# Mutating a minibinder against YjaB

The target is the putative N-acetyltransferase YjaB.

Target sequence: MNGVELRPCAGAGEWPRLVEVWRSAVEATHDFLAAGDITYYEQRIISDYLPQLDVTVAVSGDGARIVGFSGLADGKLEMLFVDARQRGGGVGSALLRDALAKIPGLLVDVNEQNPQAVEFYRRKGFRTIGRSATDGDGRPFPLLHLAAGDSGEGDRDGR

Starting binder sequence: MLELVREREVERDGFRYSQVLSLWEDDEGNRGFQFEEFLIDKDEDGEEEYLPLSFMNLRLVER

Here is the predicted structure of the unmutated complex.
Amino acid sequence: MNGVELRPCAGAGEWPRLVEVWRSAVEATHDFLAAGDITYYEQRIISDYLPQLDVTVAVSGDGARIVGFSGLADGKLEMLFVDARQRGGGVGSALLRDALAKIPGLLVDVNEQNPQAVEFYRRKGFRTIGRSATDGDGRPFPLLHLAAGDSGEGDRDGR
Amino acid sequence: MLELVREREVERDGFRYSQVLSLWEDDEGNRGFQFEEFLIDKDEDGEEEYLPLSFMNLRLVER
């Protein structure tokens, strides 16, 4: 690790910083997400998502600053974000590796129309176990359901 | 309907990124939001390697 430490989130007191990390990542999309929409999503992440997640944070080497986080629920990766200023440091890979170590059959849902994401997870040993075209209310929300295997991909990349 | 809104490679401060964002909103104000972002780098053999930066699927029912 290049000076990044992973630990459990300390609690709701850290959530404002997690939202800052999230915001740094999505601000590059401002050309089609209006500021009011970003604020709306921020509020819903705090109210609807973070309370339900098992959150791991990535902390800079001096321990002063959270630079990334992941959120797991029910064996599934629900959120992963790296602060936009922490590029090329391997933080996202470290968070994913940690999730895989905790949950060998880790689940992830990806947009079926995003072949780059599908290929990324396939290279990490995930395989498609299902597909859904709608959510629980019948609204269109097409996802491929991927599950990590115990093929040893984590052993090969892990130390 | 979940609409693919943006799919692009972006260069910022010397780094390359792959970004995919999908949104929908119905007449009742319900929303879907999916975001996937990777850093595009090179592995030890010089081949392109995607490193994860952002991932989220968000479903919001308006109140």

Every structure and binding outcome here is predicted by computer rather than measured.

## Design 1: Q34N

What happens when the binder's Q34, in strand 3, is shortened to asparagine?

Result: Q34N is predicted to improve binding, and this design becomes the parent sequence. Glutamine hydrogen-bonds to the target's N111 and touches F141, whereas asparagine keeps only F141. Nearby, the binder's S22 gains contact with F141 and its W24 with P140, so the shorter amide may let this loop settle closer.

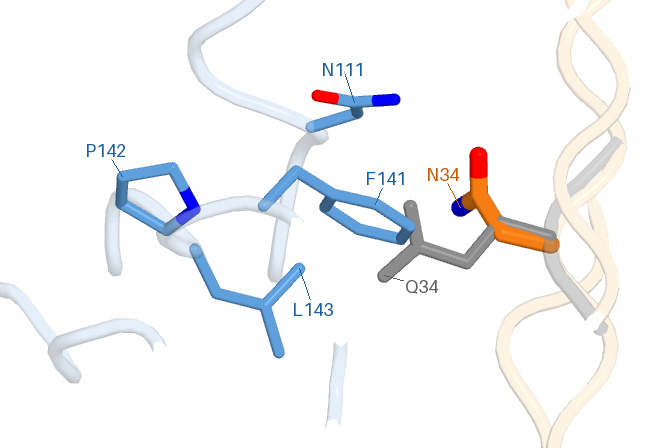
Q34N beside N111 and F141, with the old side chain gray, the new one orange and target residues blue. Here and below, any dashes link polar atoms that lie close in one sampled model; the text follows the consensus of the predictions, so the two can differ.

## Design 2: L21V

How does valine compare with the binder's L21, in strand 2?

Result: Predicted binding is about the same, so the parent sequence stays. Leucine touches the target's F32 and L33, while the shorter valine reaches only F32. The extra reach appears dispensable.

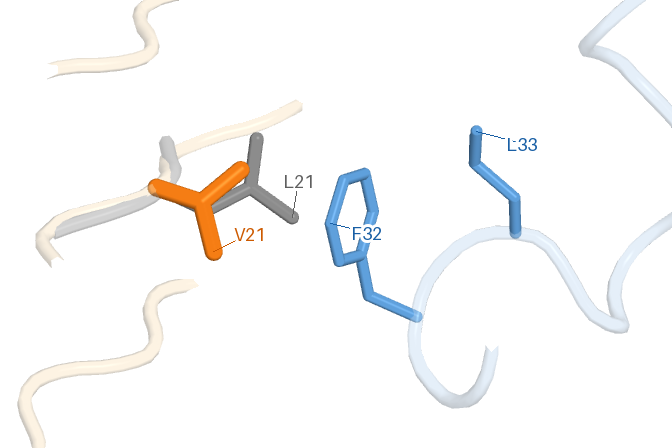
L21V beside the target's F32 and L33.

## Design 3: R6Y

What does an aromatic ring do in place of the binder's loop residue R6?

Result: The complex is predicted to be about as stable, and R6Y is set aside. Tyrosine keeps arginine's contact with the target's F32 and adds T29, with no evident benefit.

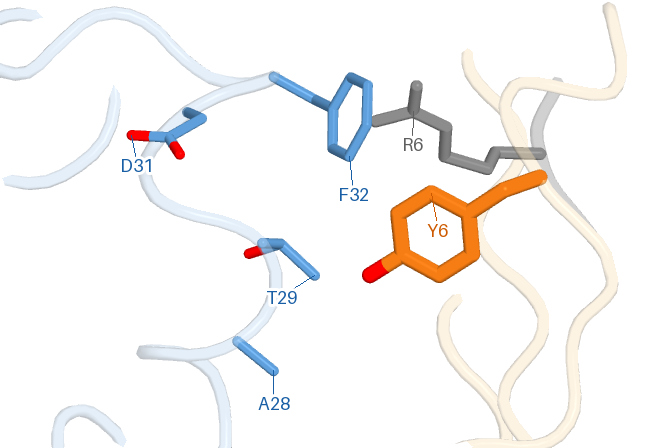
R6Y near the target's T29 and F32.

## Design 4: S54L and E62L

What if leucine replaces two polar binder residues, S54 in strand 4 and E62 in the final loop?

Result: The pair is predicted to destabilize the complex greatly and is rejected. No reliable binding arrangement emerges. In the parent sequence, S54 lies against the target's F81, while E62 hydrogen-bonds to Y40 and forms a salt bridge with R44. Crowding at F81 is plausible, but either mutation could be responsible.

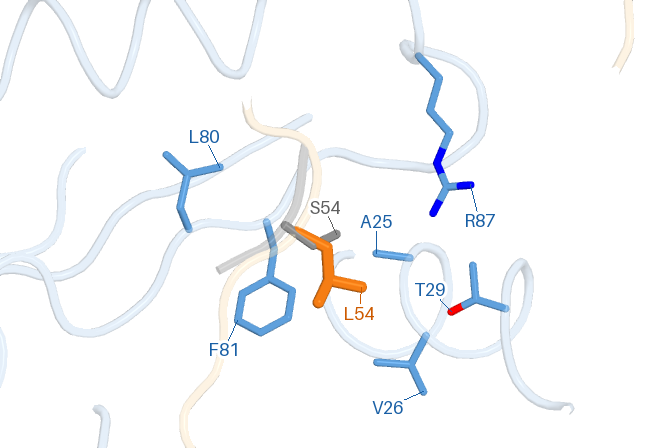
S54L with the target's T29, L80 and F81.

## Design 5: R6Y and S22Y

How does the binder fare with tyrosine at both loop position 6 and strand 2 position 22?

Result: It is expected to be a much weaker binder, and neither mutation is kept. Y6 still touches the target's F32 and hydrogen-bonds to the A28 backbone. Y22 trades serine's contact with the target's F141 for N111 and Q113. Since R6Y alone is neutral, suspicion falls on Y22, whose ring may be too bulky to sit beside F141.

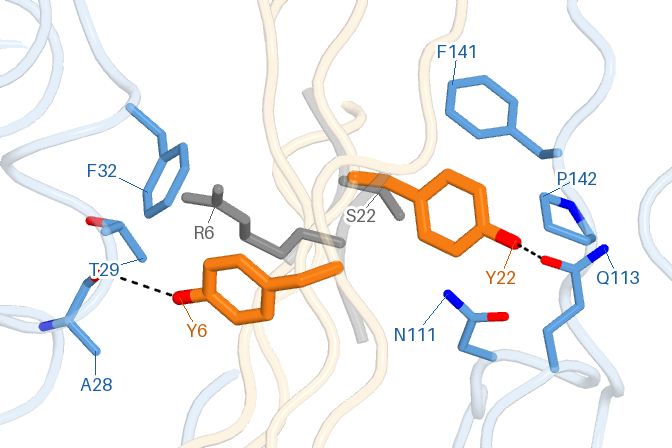
S22Y and R6Y with the target's A28, F32, N111, Q113 and F141.

## Design 6: E37D and L58F

What follows from shortening the binder's E37, in strand 3, while enlarging L58, in strand 4?

Result: These mutations are predicted to impair binding and are discarded. Aspartate gives up glutamate's salt bridge to the target's R87 and hydrogen-bonds to H30 instead. Phenylalanine extends leucine's contact with the target's Y49 to Y41, R44 and I45, but the binder's L23 loses Y41. The broken salt bridge or the added bulk could explain the decline.

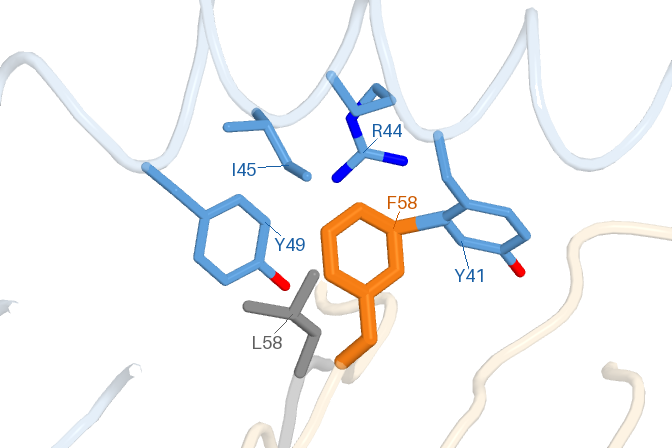
L58F among the target's Y41, R44, I45 and Y49.

## Design 7: F55H and M56A

What happens when two hydrophobic residues in the binder's strand 4 become histidine and alanine?

Result: The pair is predicted to stabilize the complex and joins Q34N in the parent sequence. Histidine keeps phenylalanine's contacts with the target's L77 and V108 and its backbone pairing with L80, and trades E78 contact for a hydrogen bond to the L77 backbone. Methionine touches the target's W22, I45, M79 and F81, but alanine touches only F81. A less crowded, more polar strand may seat better, though neither mutation is tested alone.

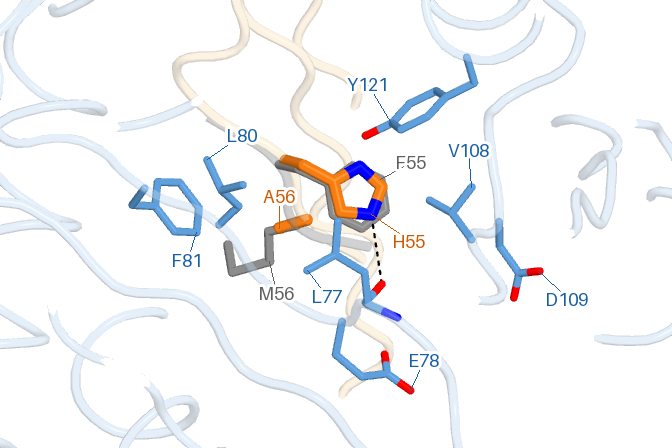
F55H and M56A beside the target's L77, L80, F81 and V108.

## Design 8: S22T and E62R

What comes of adding a methyl group at binder position 22 and reversing the charge at 62?

Result: This is expected to be a stronger binder, so both mutations enter the parent sequence. Threonine, still small, preserves serine's contact with the target's F141. R62 abandons glutamate's bonds to the target's Y40 and R44 and finds no lasting partner, but the binder's R63 now touches R44 and hydrogen-bonds to S47. Either the threonine or the rearranged tail could supply the gain.

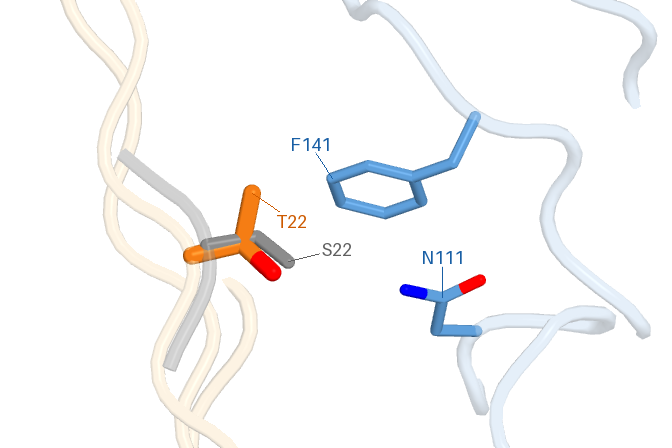
S22T beside the target's N111 and F141.

## Design 9: L60F

How does phenylalanine compare with the binder's L60, at the end of strand 4?

Result: L60F leaves predicted binding essentially unchanged and is not adopted. Leucine already rests against the target's helical Y41, R44 and Y49. The ring adds I45, suggesting there is spare room but little reward for filling it.

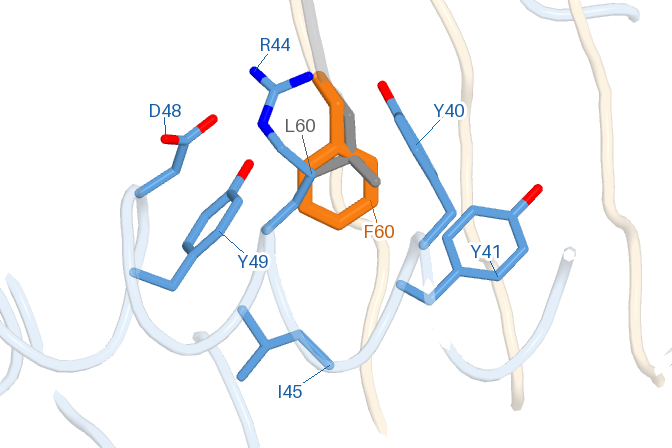
L60F against the target's Y41, R44, I45 and Y49.

## Design 10: F33M and L39R

What if the binder's strand 3 takes methionine at 33 and arginine at 39?

Result: Little change in binding is predicted, and the parent sequence stands. Methionine retains phenylalanine's contacts with the target's W22 and Y41 but loses V26, so a flexible hydrophobic chain seems adequate. Position 39 only grazes the target's R87 and G88 with either side chain.

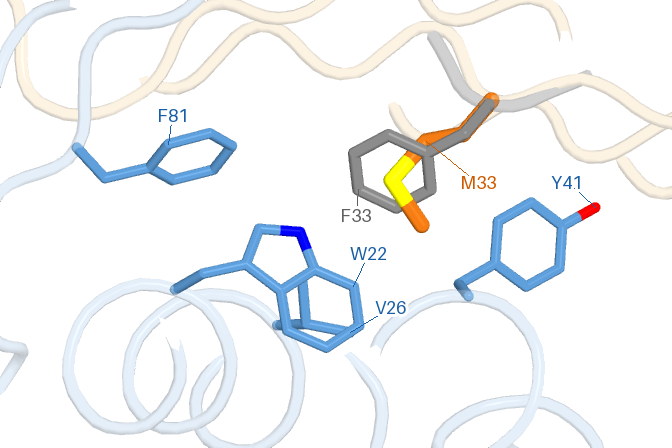
F33M near the target's W22, V26 and Y41.

## Design 11: E7R and V61R

What do arginines do at binder loop positions 7 and 61?

Result: The design is expected to bind about as well as the parent sequence, which is retained. E7 has no persistent partner, while R7 hydrogen-bonds to the target's Q113 backbone. Position 61 bonds to the target's R44 through its own backbone both before and after, which may explain its tolerance.

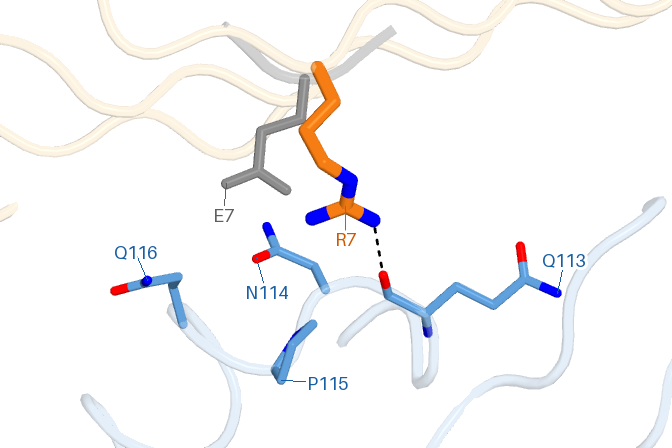
E7R near the target's Q113 and N114.

## Design 12: R31Q and E48Y

What is the effect of removing the binder's charges at R31, in strand 3, and E48, in strand 4?

Result: Binding is predicted to be severely impaired, and both mutations are dropped. Arginine forms a salt bridge with the target's D37 and lies along Y40 and Y41, whereas glutamine offers only hydrogen bonds to D37 and Y41. Position 48 makes no regular contact in either form, making R31Q the likelier cause, although it is not isolated.

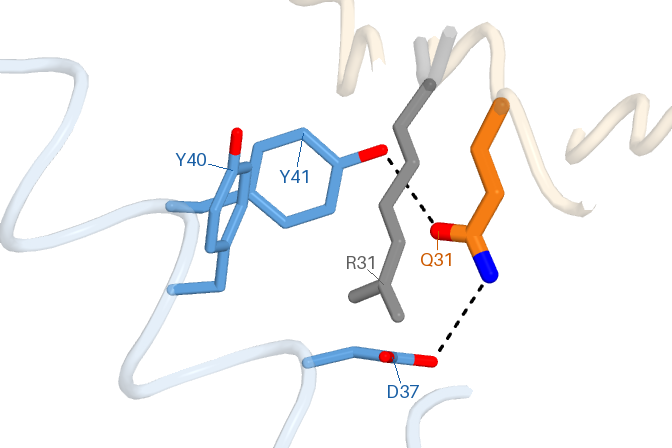
R31Q beside the target's D37, Y40 and Y41.

## Design 13: W24R

How does arginine compare with the binder's W24, in strand 2?

Result: W24R is predicted to destabilize the complex greatly, so tryptophan stays. Its broad ring covers the target's G138, R139 and P140. Arginine leaves that stretch for Q113 and P142, and even a new salt bridge from the binder's D26 to R139 does not compensate. This loop seems to favor a flat, uncharged surface.

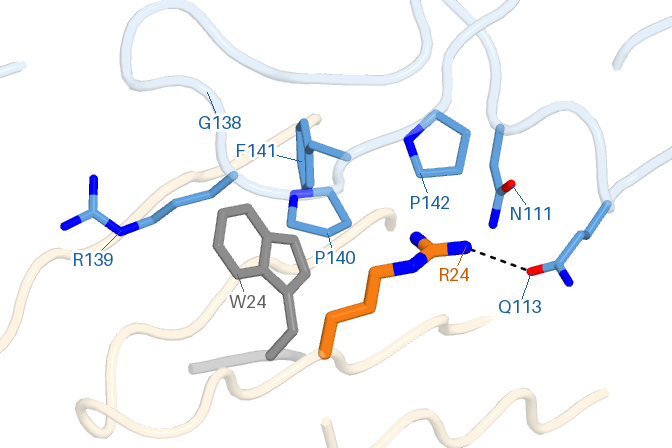
W24R with the target's Q113, G138, R139, P140 and P142.

## Design 14: F35Y and S54V

What happens with a hydroxyl added to the binder's F35, in strand 3, and valine at 54?

Result: A much weaker binder is expected, and the pair is rejected. Phenylalanine touches the target's A25, T29 and H30, but tyrosine keeps only T29. Valine, like serine, touches the target's F81. Either the hydroxyl or valine's branching might fit poorly in this region.

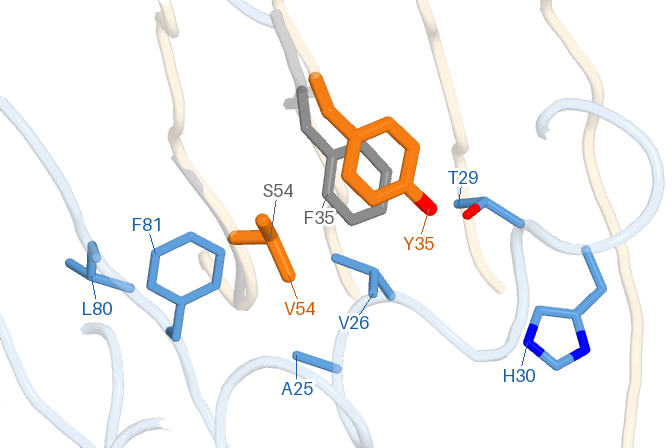
F35Y and S54V near the target's A25, T29, H30 and F81.

## Design 15: W24R and S54A

What does W24R do when accompanied by alanine at binder position 54?

Result: The combination is predicted to impair binding sharply and is not kept. Arginine again leaves the target's G138 to P140, this time for F141 and P142, while alanine preserves serine's contact with F81. W24R alone incurs a large penalty, so this says little about S54A.

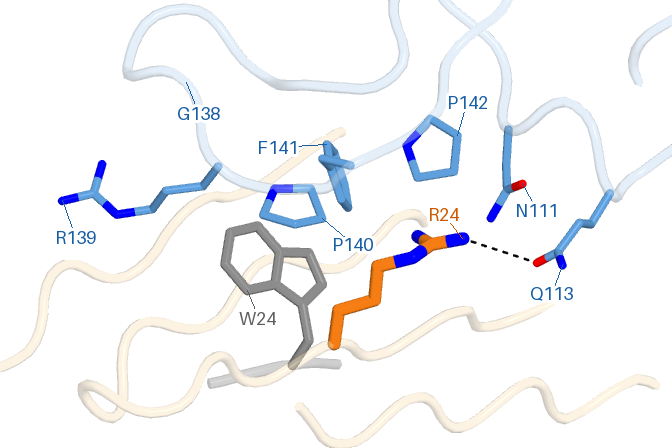
W24R with the target's loop from G138 to P142.

## Design 16: F15W and F33Y

What if the binder's F15, in strand 2, and F33, in strand 3, become larger aromatics?

Result: Predicted stability hardly moves, and the parent sequence remains. F15 just brushes the target's R87, while tryptophan rests on R87 and G88. Y33 keeps the target's W22 and Y41, loses V26, and hydrogen-bonds to W22 and H30. These added contacts bring no apparent advantage.

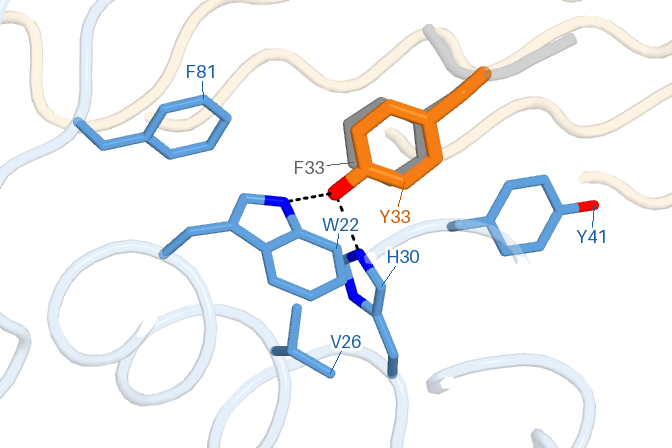
F33Y among the target's W22, V26, H30 and Y41.

## Design 17: G32V and L58S

What follows from giving the binder's G32, in strand 3, a side chain while changing L58 to serine?

Result: A large destabilization of the complex is predicted, so neither mutation is kept. The binder shifts position, and valine loses glycine's backbone hydrogen bond to the target's Y41. Serine keeps the target's Y49 but gives up leucine's hydrophobic contacts with I45 and M79. Both losses may contribute.

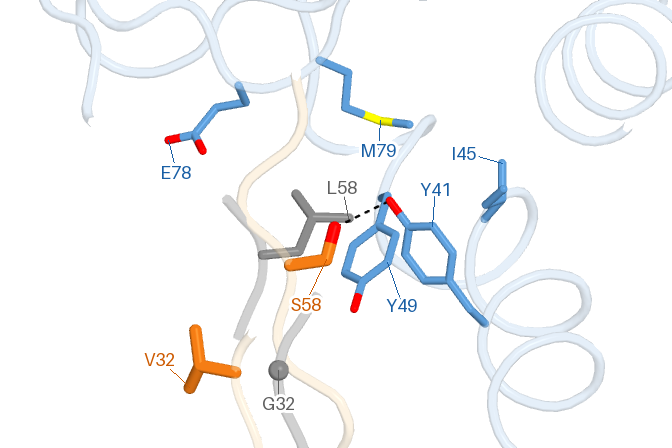
L58S and G32V near the target's Y41, I45, Y49 and M79.

## Design 18: R59H

How does histidine compare with the binder's R59, in strand 4?

Result: R59H is predicted to make little difference to binding and is left out. Arginine's contact and hydrogen bond with the target's D137 disappear, but the binder's backbone bond to Y49 survives, suggesting that this side chain matters little.

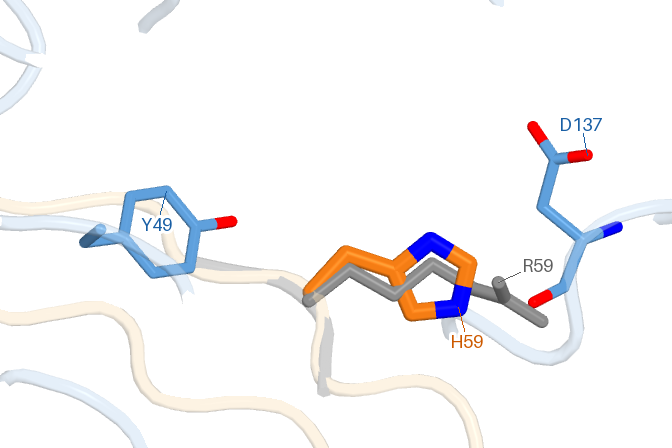
R59H with the target's Y49 and D137.

## What YjaB wants from a binder

The best overall is design 8, carrying S22T, Q34N, F55H, M56A and E62R. It is expected to be a much stronger binder than the starting sequence, and its interface is modelled with confidence.

Final binder sequence: MLELVREREVERDGFRYSQVLTLWEDDEGNRGFNFEEFLIDKDEDGEEEYLPLSHANLRLVRR

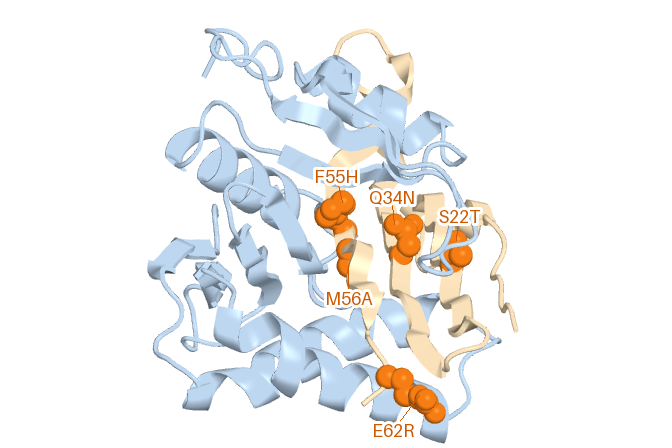
The final complex, with the target pale blue, the binder pale orange and mutated side chains as orange spheres.

The predictions favor a binder whose strand 4 pairs backbone to backbone with the target's L80 and V82. Along that strand, they favor histidine at 55 together with alanine at 56, and leucine at 58 against the target's I45, Y49 and M79. Beside the target's loop from G138 to F141, they favor tryptophan at binder position 24 and compact polar residues at 22 and 34.

Facing the target's helices, the favored binder keeps R31 for the salt bridge to D37, glycine at 32 and phenylalanine at 35, though these are only changed in pairs. Binder positions 21, 33 and 60 accept other hydrophobic or aromatic side chains.

The clearest thing to avoid is arginine at binder position 24, followed by a bulky ring at 22. Enlarging S54 and replacing L58 also look risky, on evidence from paired mutations. Throughout, the predictions favor a good fit over simply adding contacts.